Scientist: The target is an ABM domain-containing protein from Devosia: MILRQWSARIRTADEARYVAYIEETGAAHYAATDGNLGFQILTSAEADGISTITTLSWWTDLAAVKRFAGEDYQRAQYYPEDDAFLVERTEFVQHHLVRASAMGGVR

The starting nanobody, numbered sequentially, is: QVQLQESGGGLVQAGGSLRLSCAASGRIDSRYPMGWFRKAPGKEREFVAAIFLRSGRTYYADSVKGRFAFSRDNAKNTVYLQMNSLKPEDTAVYYCVAGPLIVFQTGYTDVRQYWGQGTQVTVSS

In silico complex, binder last:
């Protein structure tokens, strides 16, 4: 199981609007790709009206990541209006091999 | 499980109008845009227009901007494409499509997507 992690900085005032945009763009793409196991969109307020936004997506294997991102899978994927929200683009994303996990939240 | 049903195609004189409809039978993820591609004989399939169901955000091909406009009835899971000032070069089979935005941007992707059977639009001079 692979965790794909993307992070960038936005204005805190834009958090809700950008989360909604990501849900219609990148998250819809996650959900439509065979081998996607789920996602989370995270925000963390920093100083000076800036927030970090993070997407976490879980994948069965590297083949599933490549179905989503193509052969150059370490590059971040962007949609037409991302730049209206982003302080700057993040060029590369991180991939983690999941070594341990526990199922939570739904009992 | 999702099926798309197009209607509203037909024969019309140049300068005329048609309204295409696309109804989804079954539940579409509300994050998916719905939209249209068209295929004319001897040409590659081309993007026409797309609308995001939640936000109402729209995208149009340059060739149709100002002439084609979306409207929608969210209660009926139906989108409408009003096509005005039709030209002979608009003659094509129009396909309703539902899927993530990448489908509309690139034409092909290895993702879940839904296509209607197509409706013929013919514009005579």
């Amino acid at each position: 199981m692979i965790l794909r992690q993307w992070s960038a900085r936005i204005r805190t005032a834009d958090e809700a609007r950008y989360v909604a945009y990501i849900e219609e763009t990148g998250a819809a793409h996650y959900a439509a790709t065979d081998g996607n196991l789920g996602f989370q969109i995270l925000t963390s307020a920093e100083a000076d009206g800036i927030s970090t936004i993070t997407t976490l997506s879980w994948w069965t294997d590297l083949a599933a990541v490549k179905r989503f991102a193509g052969e150059d899978y370490q590059r971040a994927q962007y949609y037409p209006e991302d730049d209206a929200f982003l302080v700057e683009r993040t060029e590369f994303v991180q991939h983690h091999l999941v070594r341990a996990s526990a199922m939570g939240g739904v009992r | 499980q999702v099926q798309l049903q197009e209607s509203g195609g037909g024969l019309v004189q140049a300068g005329g109008s048609l309204r295409l409809s696309c109804a989804a039978s079954g539940r579409i993820d509300s994050r998916y845009p719905m939209g249209w591609f068209r295929k004319a004989p001897g040409k590659e399939r081309e993007f026409v227009a797309a609308i995001f169901l939640r936000s109402g955000r729209t995208y149009y091909a340059d060739s149709v901007k100002g002439r084609f406009a979306f409207s929608r009835d969210n209660a009926k899971n139906t989108v409408y494409l009003q096509m005005n000032s039709l030209k002979p070069e608009d003659t094509a089979v129009y396909y309703c499509v539902a899927g993530p935005l990448i489908v509309f941007q690139t034409g092909y992707t290895d993702v879940r997507q839904y296509w209607g059977q197509g409706t013929q639009v013919t514009v005579s001079s």

Colleague: All structures and outcomes here are unverified predictions from a structural model.

Scientist: The first round makes F52M and R112D. The binder's F52 rests on the target's E24 and T25, while R112 hydrogen-bonds to the target's backbone at A31 and A32 and forms a salt bridge with D34. Would this variant lose grip?

Colleague: Yes, its predicted grip loosens sharply, and no reliable pose emerges. Aspartate may repel the target's D34, though either edit could be responsible.

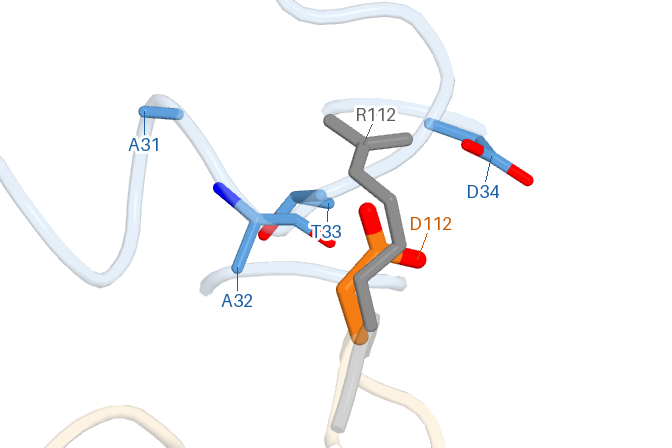
R112D beside the target's A31 to D34, with the old side chain gray, the new one orange and target residues blue. Here and below, any dashes link polar atoms that lie close in one sampled model; the discussion ignores those that don't recur across predictions.

Scientist: Which way does affinity shift with F52G and R112K, at those same contacts?

Colleague: Likely far downward, without a dependable pose. Lysine keeps the charge but has fewer hydrogen-bonding options, and glycine removes a side chain entirely.

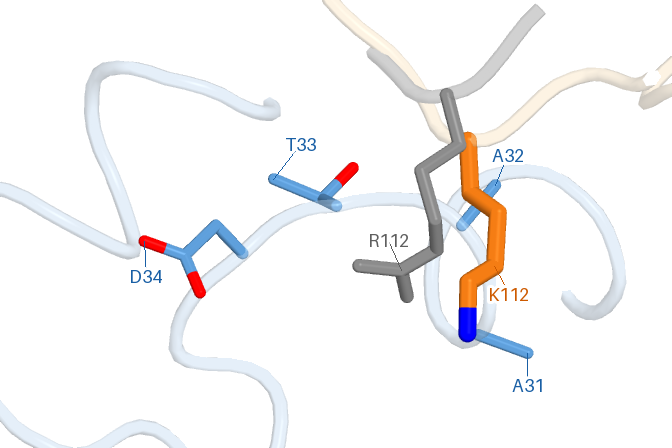
R112K with the target's A31 to D34.

Scientist: R57 touches the target's Y21 and pairs with E81, and L101 lies against Y79 and P80. Tell me what R57Y with L101N does to affinity.

Colleague: Lowers it greatly in the model, leaving the placement uncertain. Polar asparagine may suit those two target rings poorly.

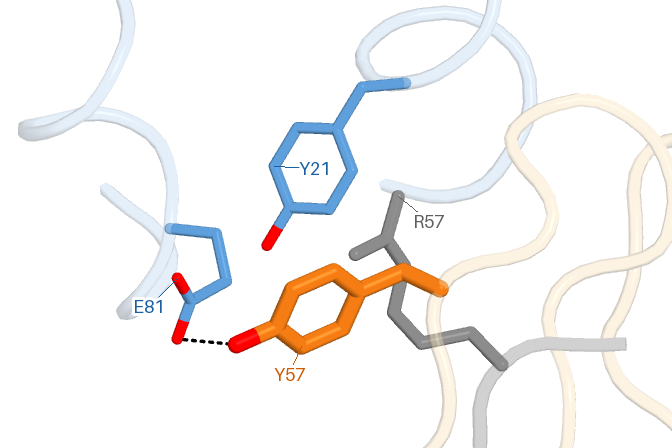
R57Y with the target's Y21 and E81.

Scientist: D29 grazes the target's A31, and R54 forms a salt bridge with E23. Should D29E with R54N keep, gain or lose binding?

Colleague: Likely lose much of it, with no convincing pose. Asparagine cannot offer that acidic target residue a positive charge, which may contribute.

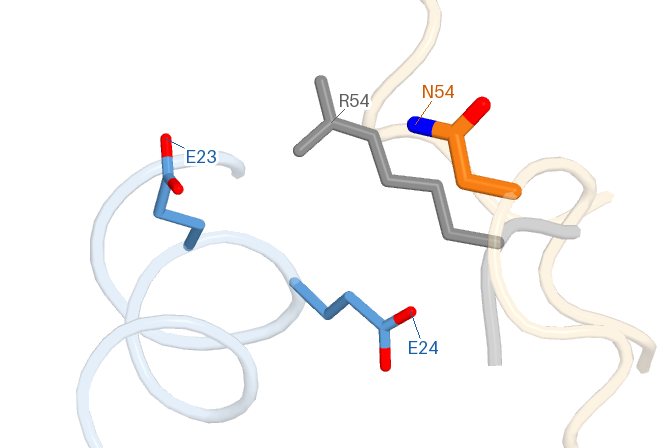
R54N with the target's E23 and E24.

Scientist: D110 leans on the target's R67, and R112 holds A31, A32 and D34. Would D110Q with R112M loosen the grip?

Colleague: Yes, severely by prediction, and no clear pose remains. Both edits remove a charge that complements the neighboring target residue.

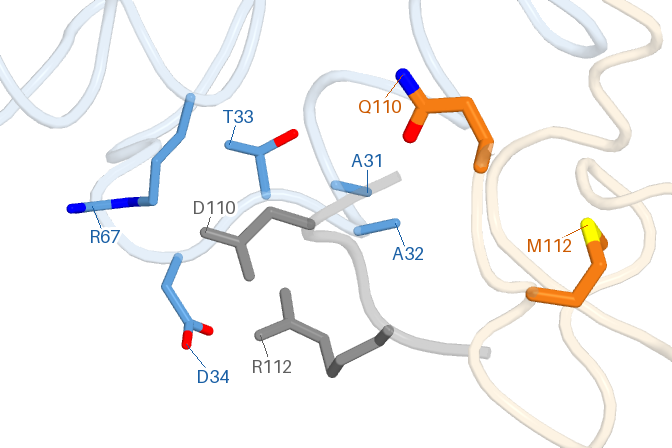
R112M and D110Q with the target's A31 to D34 and R67.

Scientist: Y32 covers the target's A28 and A32. Predict the shift for Y32I with R112P, which replaces the partner of the target's D34.

Colleague: Steeply downward, probably, with an unreliable pose. Proline lacks both the charge and a backbone hydrogen-bond donor.

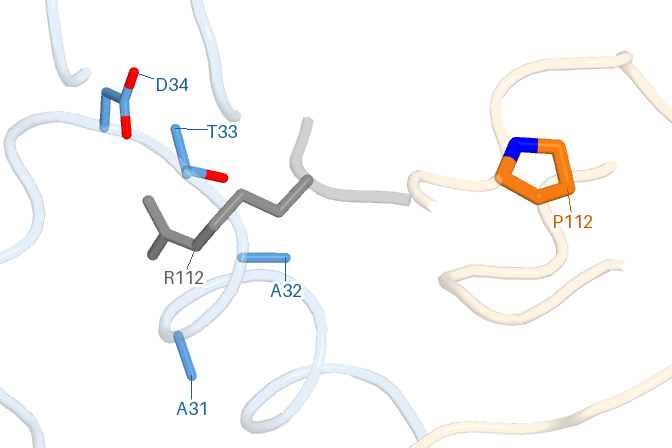
R112P with the target's A31 to D34.

Scientist: R31 rests against the target's E23. What does R31S do alongside R112Y, again at the contact with the target's D34?

Colleague: It greatly lowers predicted affinity, and the binder finds no settled position. Losing two arginines beside acidic target residues is a plausible cause.

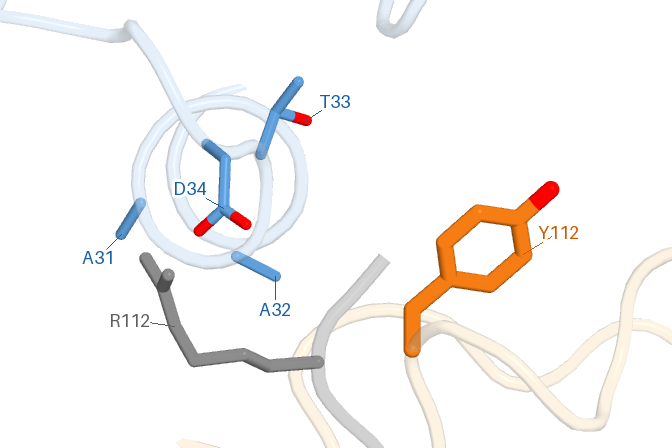
R112Y with the target's A31 to D34.

Scientist: P100 sits on the target's H29 and A32, and F52 on E24 and T25. What is expected of F52E with P100S?

Colleague: A large loss of binding, with no trustworthy pose. Glutamate may repel the target's E24, and serine may leave CDR3 floppier.

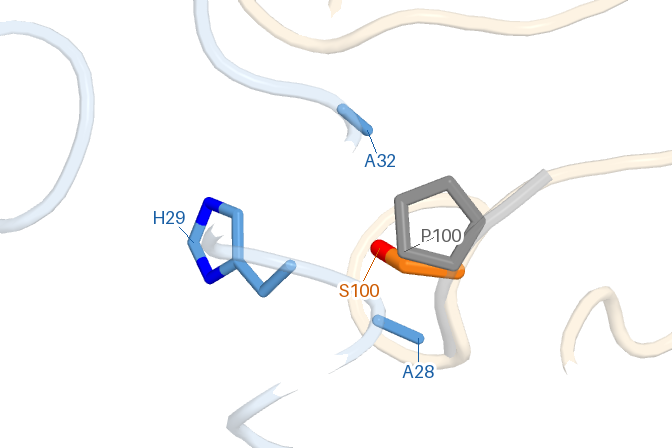
P100S with the target's A28, H29 and A32.

Scientist: Would R31G with F52M lose grip, given that the old residues span the target's E23 to T25?

Colleague: Yes, the modelled grip is far weaker and the pose unresolved. Glycine gives up the arginine's contact, but I cannot separate that from methionine's effect.

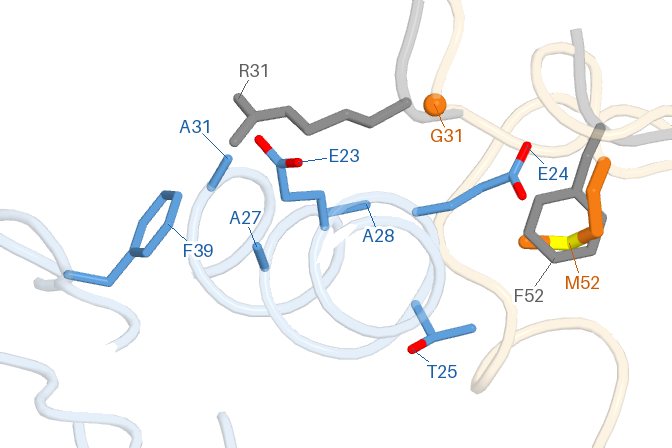
R31G and F52M with target residues including E23, E24 and T25.

Scientist: Y32L and F52L replace the rings lying on the target's A28 and A32, and on E24 and T25. Which way does affinity go?

Colleague: Likely upward, and this becomes the template. L32 has no consistent contact, while L52 nestles against the target's Y21 and E24. R31 gains a salt bridge to the target's E23, L53 a backbone hydrogen bond to E24, and Y59 packing on E81, though R57 loses its salt bridge. The smaller leucines may let these loops seat better.

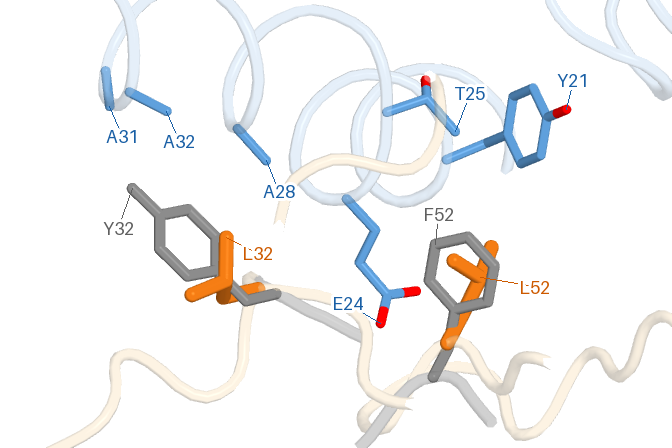
F52L and Y32L with target residues including Y21, E24, A28 and A32.

Scientist: Q105 brushes the target's Y79 and P80, and V111 touches A32. Tell me what Q105H with V111K does.

Colleague: It lowers computed affinity sharply, leaving no credible pose. A long, charged lysine may fit badly against the target's small, nonpolar alanine.

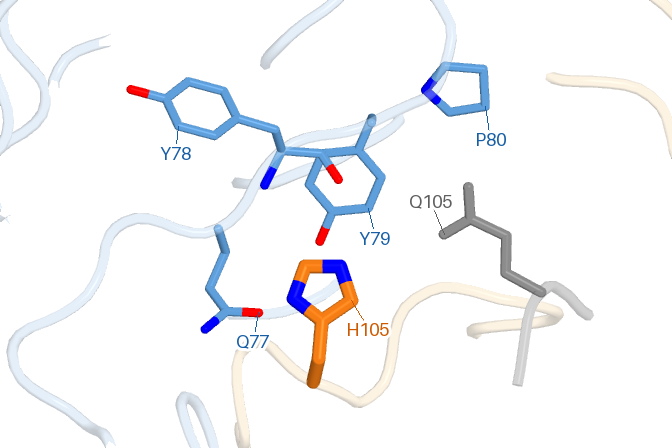
Q105H with the target's Q77 to P80.

Scientist: R57 now touches the target's Y21 and E81, close to the like-charged R17. Y108 hydrogen-bonds to the backbone of the target's R67. Should R57G with Y108V keep, gain or lose binding?

Colleague: Likely lose. Neither new residue holds a contact, and D110 leaves the target's R67, although P100 gains A28. Both replacements seem too short to reach.

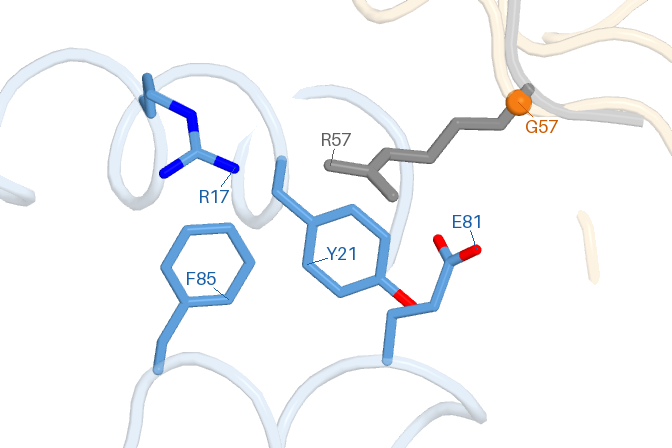
R57G with the target's R17, Y21, E81 and F85.

Scientist: R54 lies on the target's E24 and makes a backbone hydrogen bond to it. Would R54N loosen the grip when paired with R57E, beside the target's Y21 and E81?

Colleague: Yes, drastically in the prediction, with no firm pose. Swapping two positive charges for a neutral and a negative one probably suits this acidic surface poorly.

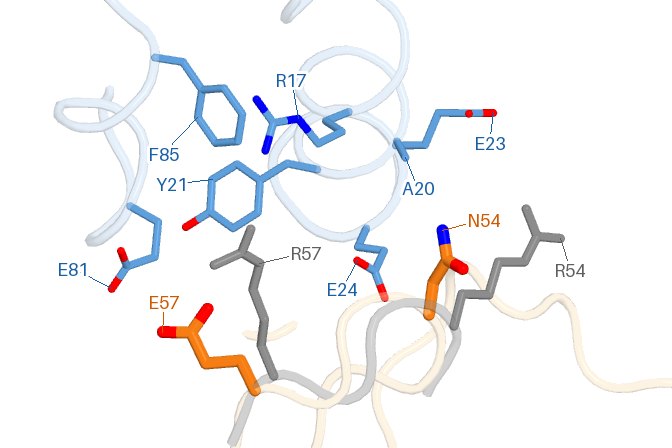
R57E and R54N with target residues including Y21, E23, E24 and E81.

Scientist: L53 has its backbone hydrogen bond to the target's E24, and Y108 bonds to R67's backbone. Predict the direction for L53D with Y108W.

Colleague: Likely far downward, with the placement in doubt. Aspartate near the target's E24 could be repelled, but this pair alone cannot assign the cause.

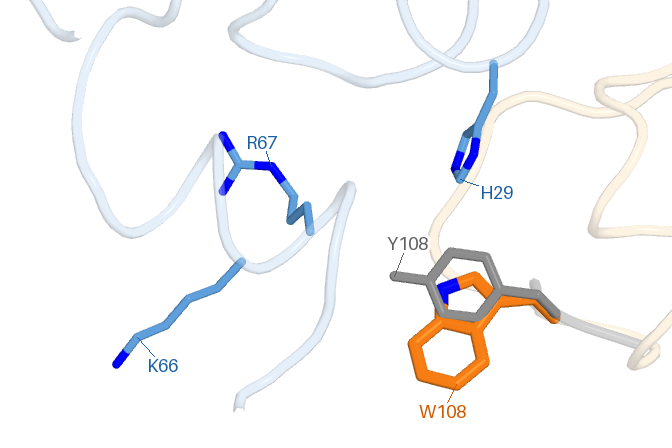
Y108W with the target's H29, K66 and R67.

Scientist: What does Y108W do with Q105L instead, replacing the glutamine that skims the target's Y79 and P80?

Colleague: It raises predicted affinity, giving a new template. W108 keeps the bond to the target's R67 backbone and spreads over H29, A69 and G70. L105 settles on the target's P80, while L52 loses Y21. Broader nonpolar contact probably helps, and the result points to L53D as the previous round's problem.

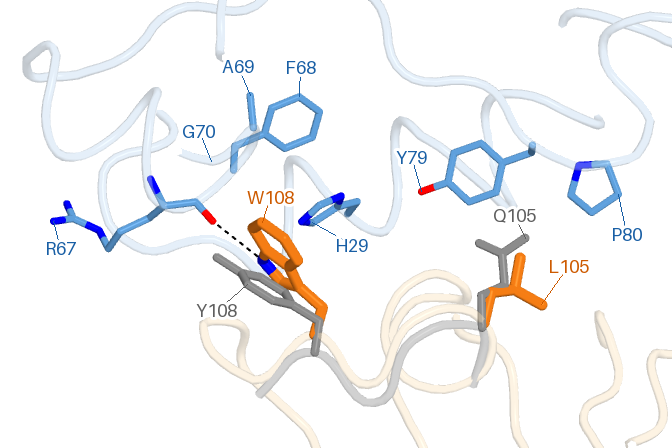
Y108W and Q105L with target residues including H29, R67, A69, G70 and P80.

Scientist: L32 has no regular partner, while W108 covers the target's H29, A69 and G70 and bonds to R67. What is expected from restoring both tyrosines, L32Y and W108Y?

Colleague: A large loss of binding, without a reliable pose. Tryptophan's wider coverage may matter, but the starting design had both tyrosines, so contacts explain this only partly.

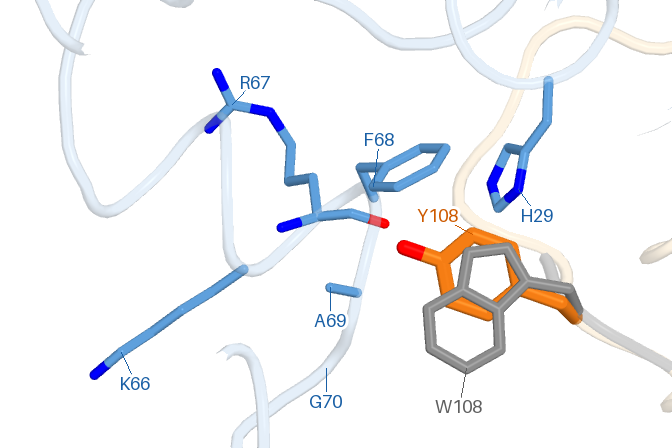
W108Y with the target's H29 and K66 to G70.

Scientist: L52 and R54 both contact the target's E24. Would L52E with R54M lose grip?

Colleague: Yes, the predicted grip is far looser and the binder shifts. E52 ends up near the target's like-charged D34, and M54 only grazes A32. R31, L53 and Y59 lose contacts with the target's E23, E24 and E81, respectively. A more negative CDR2 may be pushed off this acidic helix.

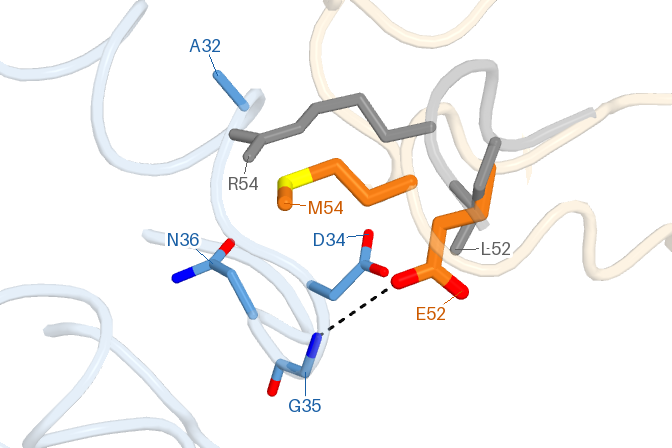
L52E and R54M with the target's A32, D34, G35 and N36.

Scientist: P33 hardly reaches the target's E24, and T106 has no lasting contact. Which way do P33A and T106S move affinity?

Colleague: Likely upward, and the template takes both. Neither new residue contacts the target steadily. Elsewhere, R54 gains a salt bridge to the target's E23, and W108 adds a hydrogen bond to H29 and contact with F68. L53 and R54 lose their backbone bonds to the target's E24, and P100 leaves H29. The benefit seems indirect, perhaps through loop shape.

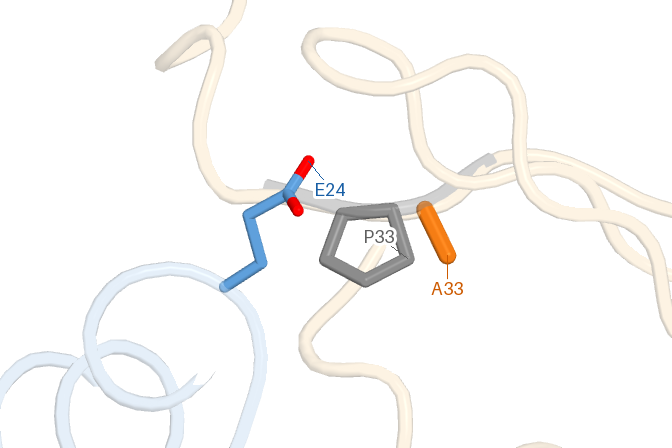
P33A with the target's E24.

Scientist: R57 now rests on the target's Y21, and L105 on Y79 and P80. Tell me what R57L with L105I does.

Colleague: It leaves predicted affinity about unchanged, so the template stays. Both replacements keep those contacts, and P100 regains the target's H29. Nonpolar packing apparently suffices at both positions here.

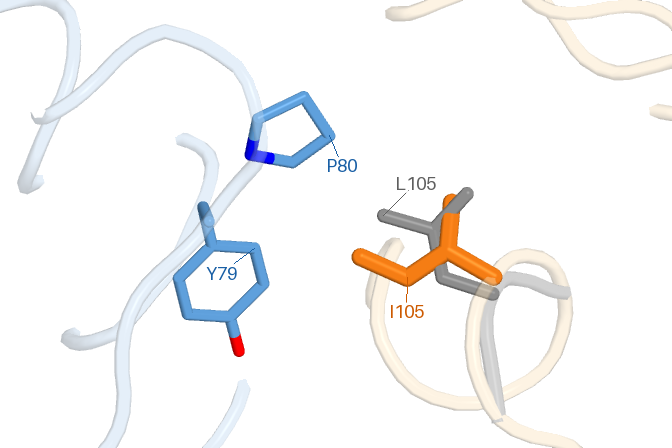
L105I with the target's Y79 and P80.

Scientist: Which design comes out best overall?

Colleague: The one carrying Y32L, P33A, F52L, Q105L, T106S and Y108W. It is predicted to bind far better than the start, with a confidently modelled interface: QVQLQESGGGLVQAGGSLRLSCAASGRIDSRLAMGWFRKAPGKEREFVAAILLRSGRTYYADSVKGRFAFSRDNAKNTVYLQMNSLKPEDTAVYYCVAGPLIVFLSGWTDVRQYWGQGTQVTVSS

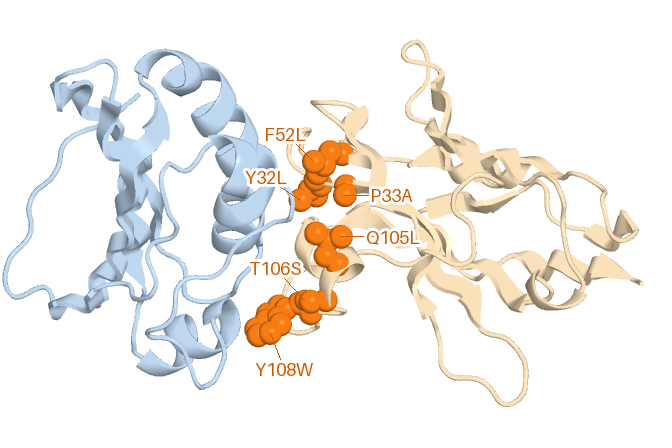
The final complex, with the target pale blue, the binder pale orange and side chains that differ from the start as orange spheres.

Scientist: What does this target want from a binder?

Colleague: The predictions favor arginines at binder positions 31 and 54 facing the target's E23, with L52 against E24, and S55 and Y59 hydrogen-bonding to E24 and E81, respectively. They also favor R112, which pairs with the target's D34 and bonds to the neighboring backbone. Every variant replacing it fared far worse, even with lysine.

Elsewhere they favor nonpolar coverage: P100 and V111 on the target's A32, L101 and I102 on Y79, and leucine or isoleucine at 105 on Y79 and P80. Tryptophan suits 108, bridging the target's H29 and R67 to G70, with the binder's D110 alongside R67. Position 57 accepts arginine or leucine against the target's Y21.

They argue against adding acidic residues to CDR2, putting glycine at contact positions, or placing polar or charged side chains at 100, 101 and 111. Since every edit came in a pair, each individual preference remains an inference.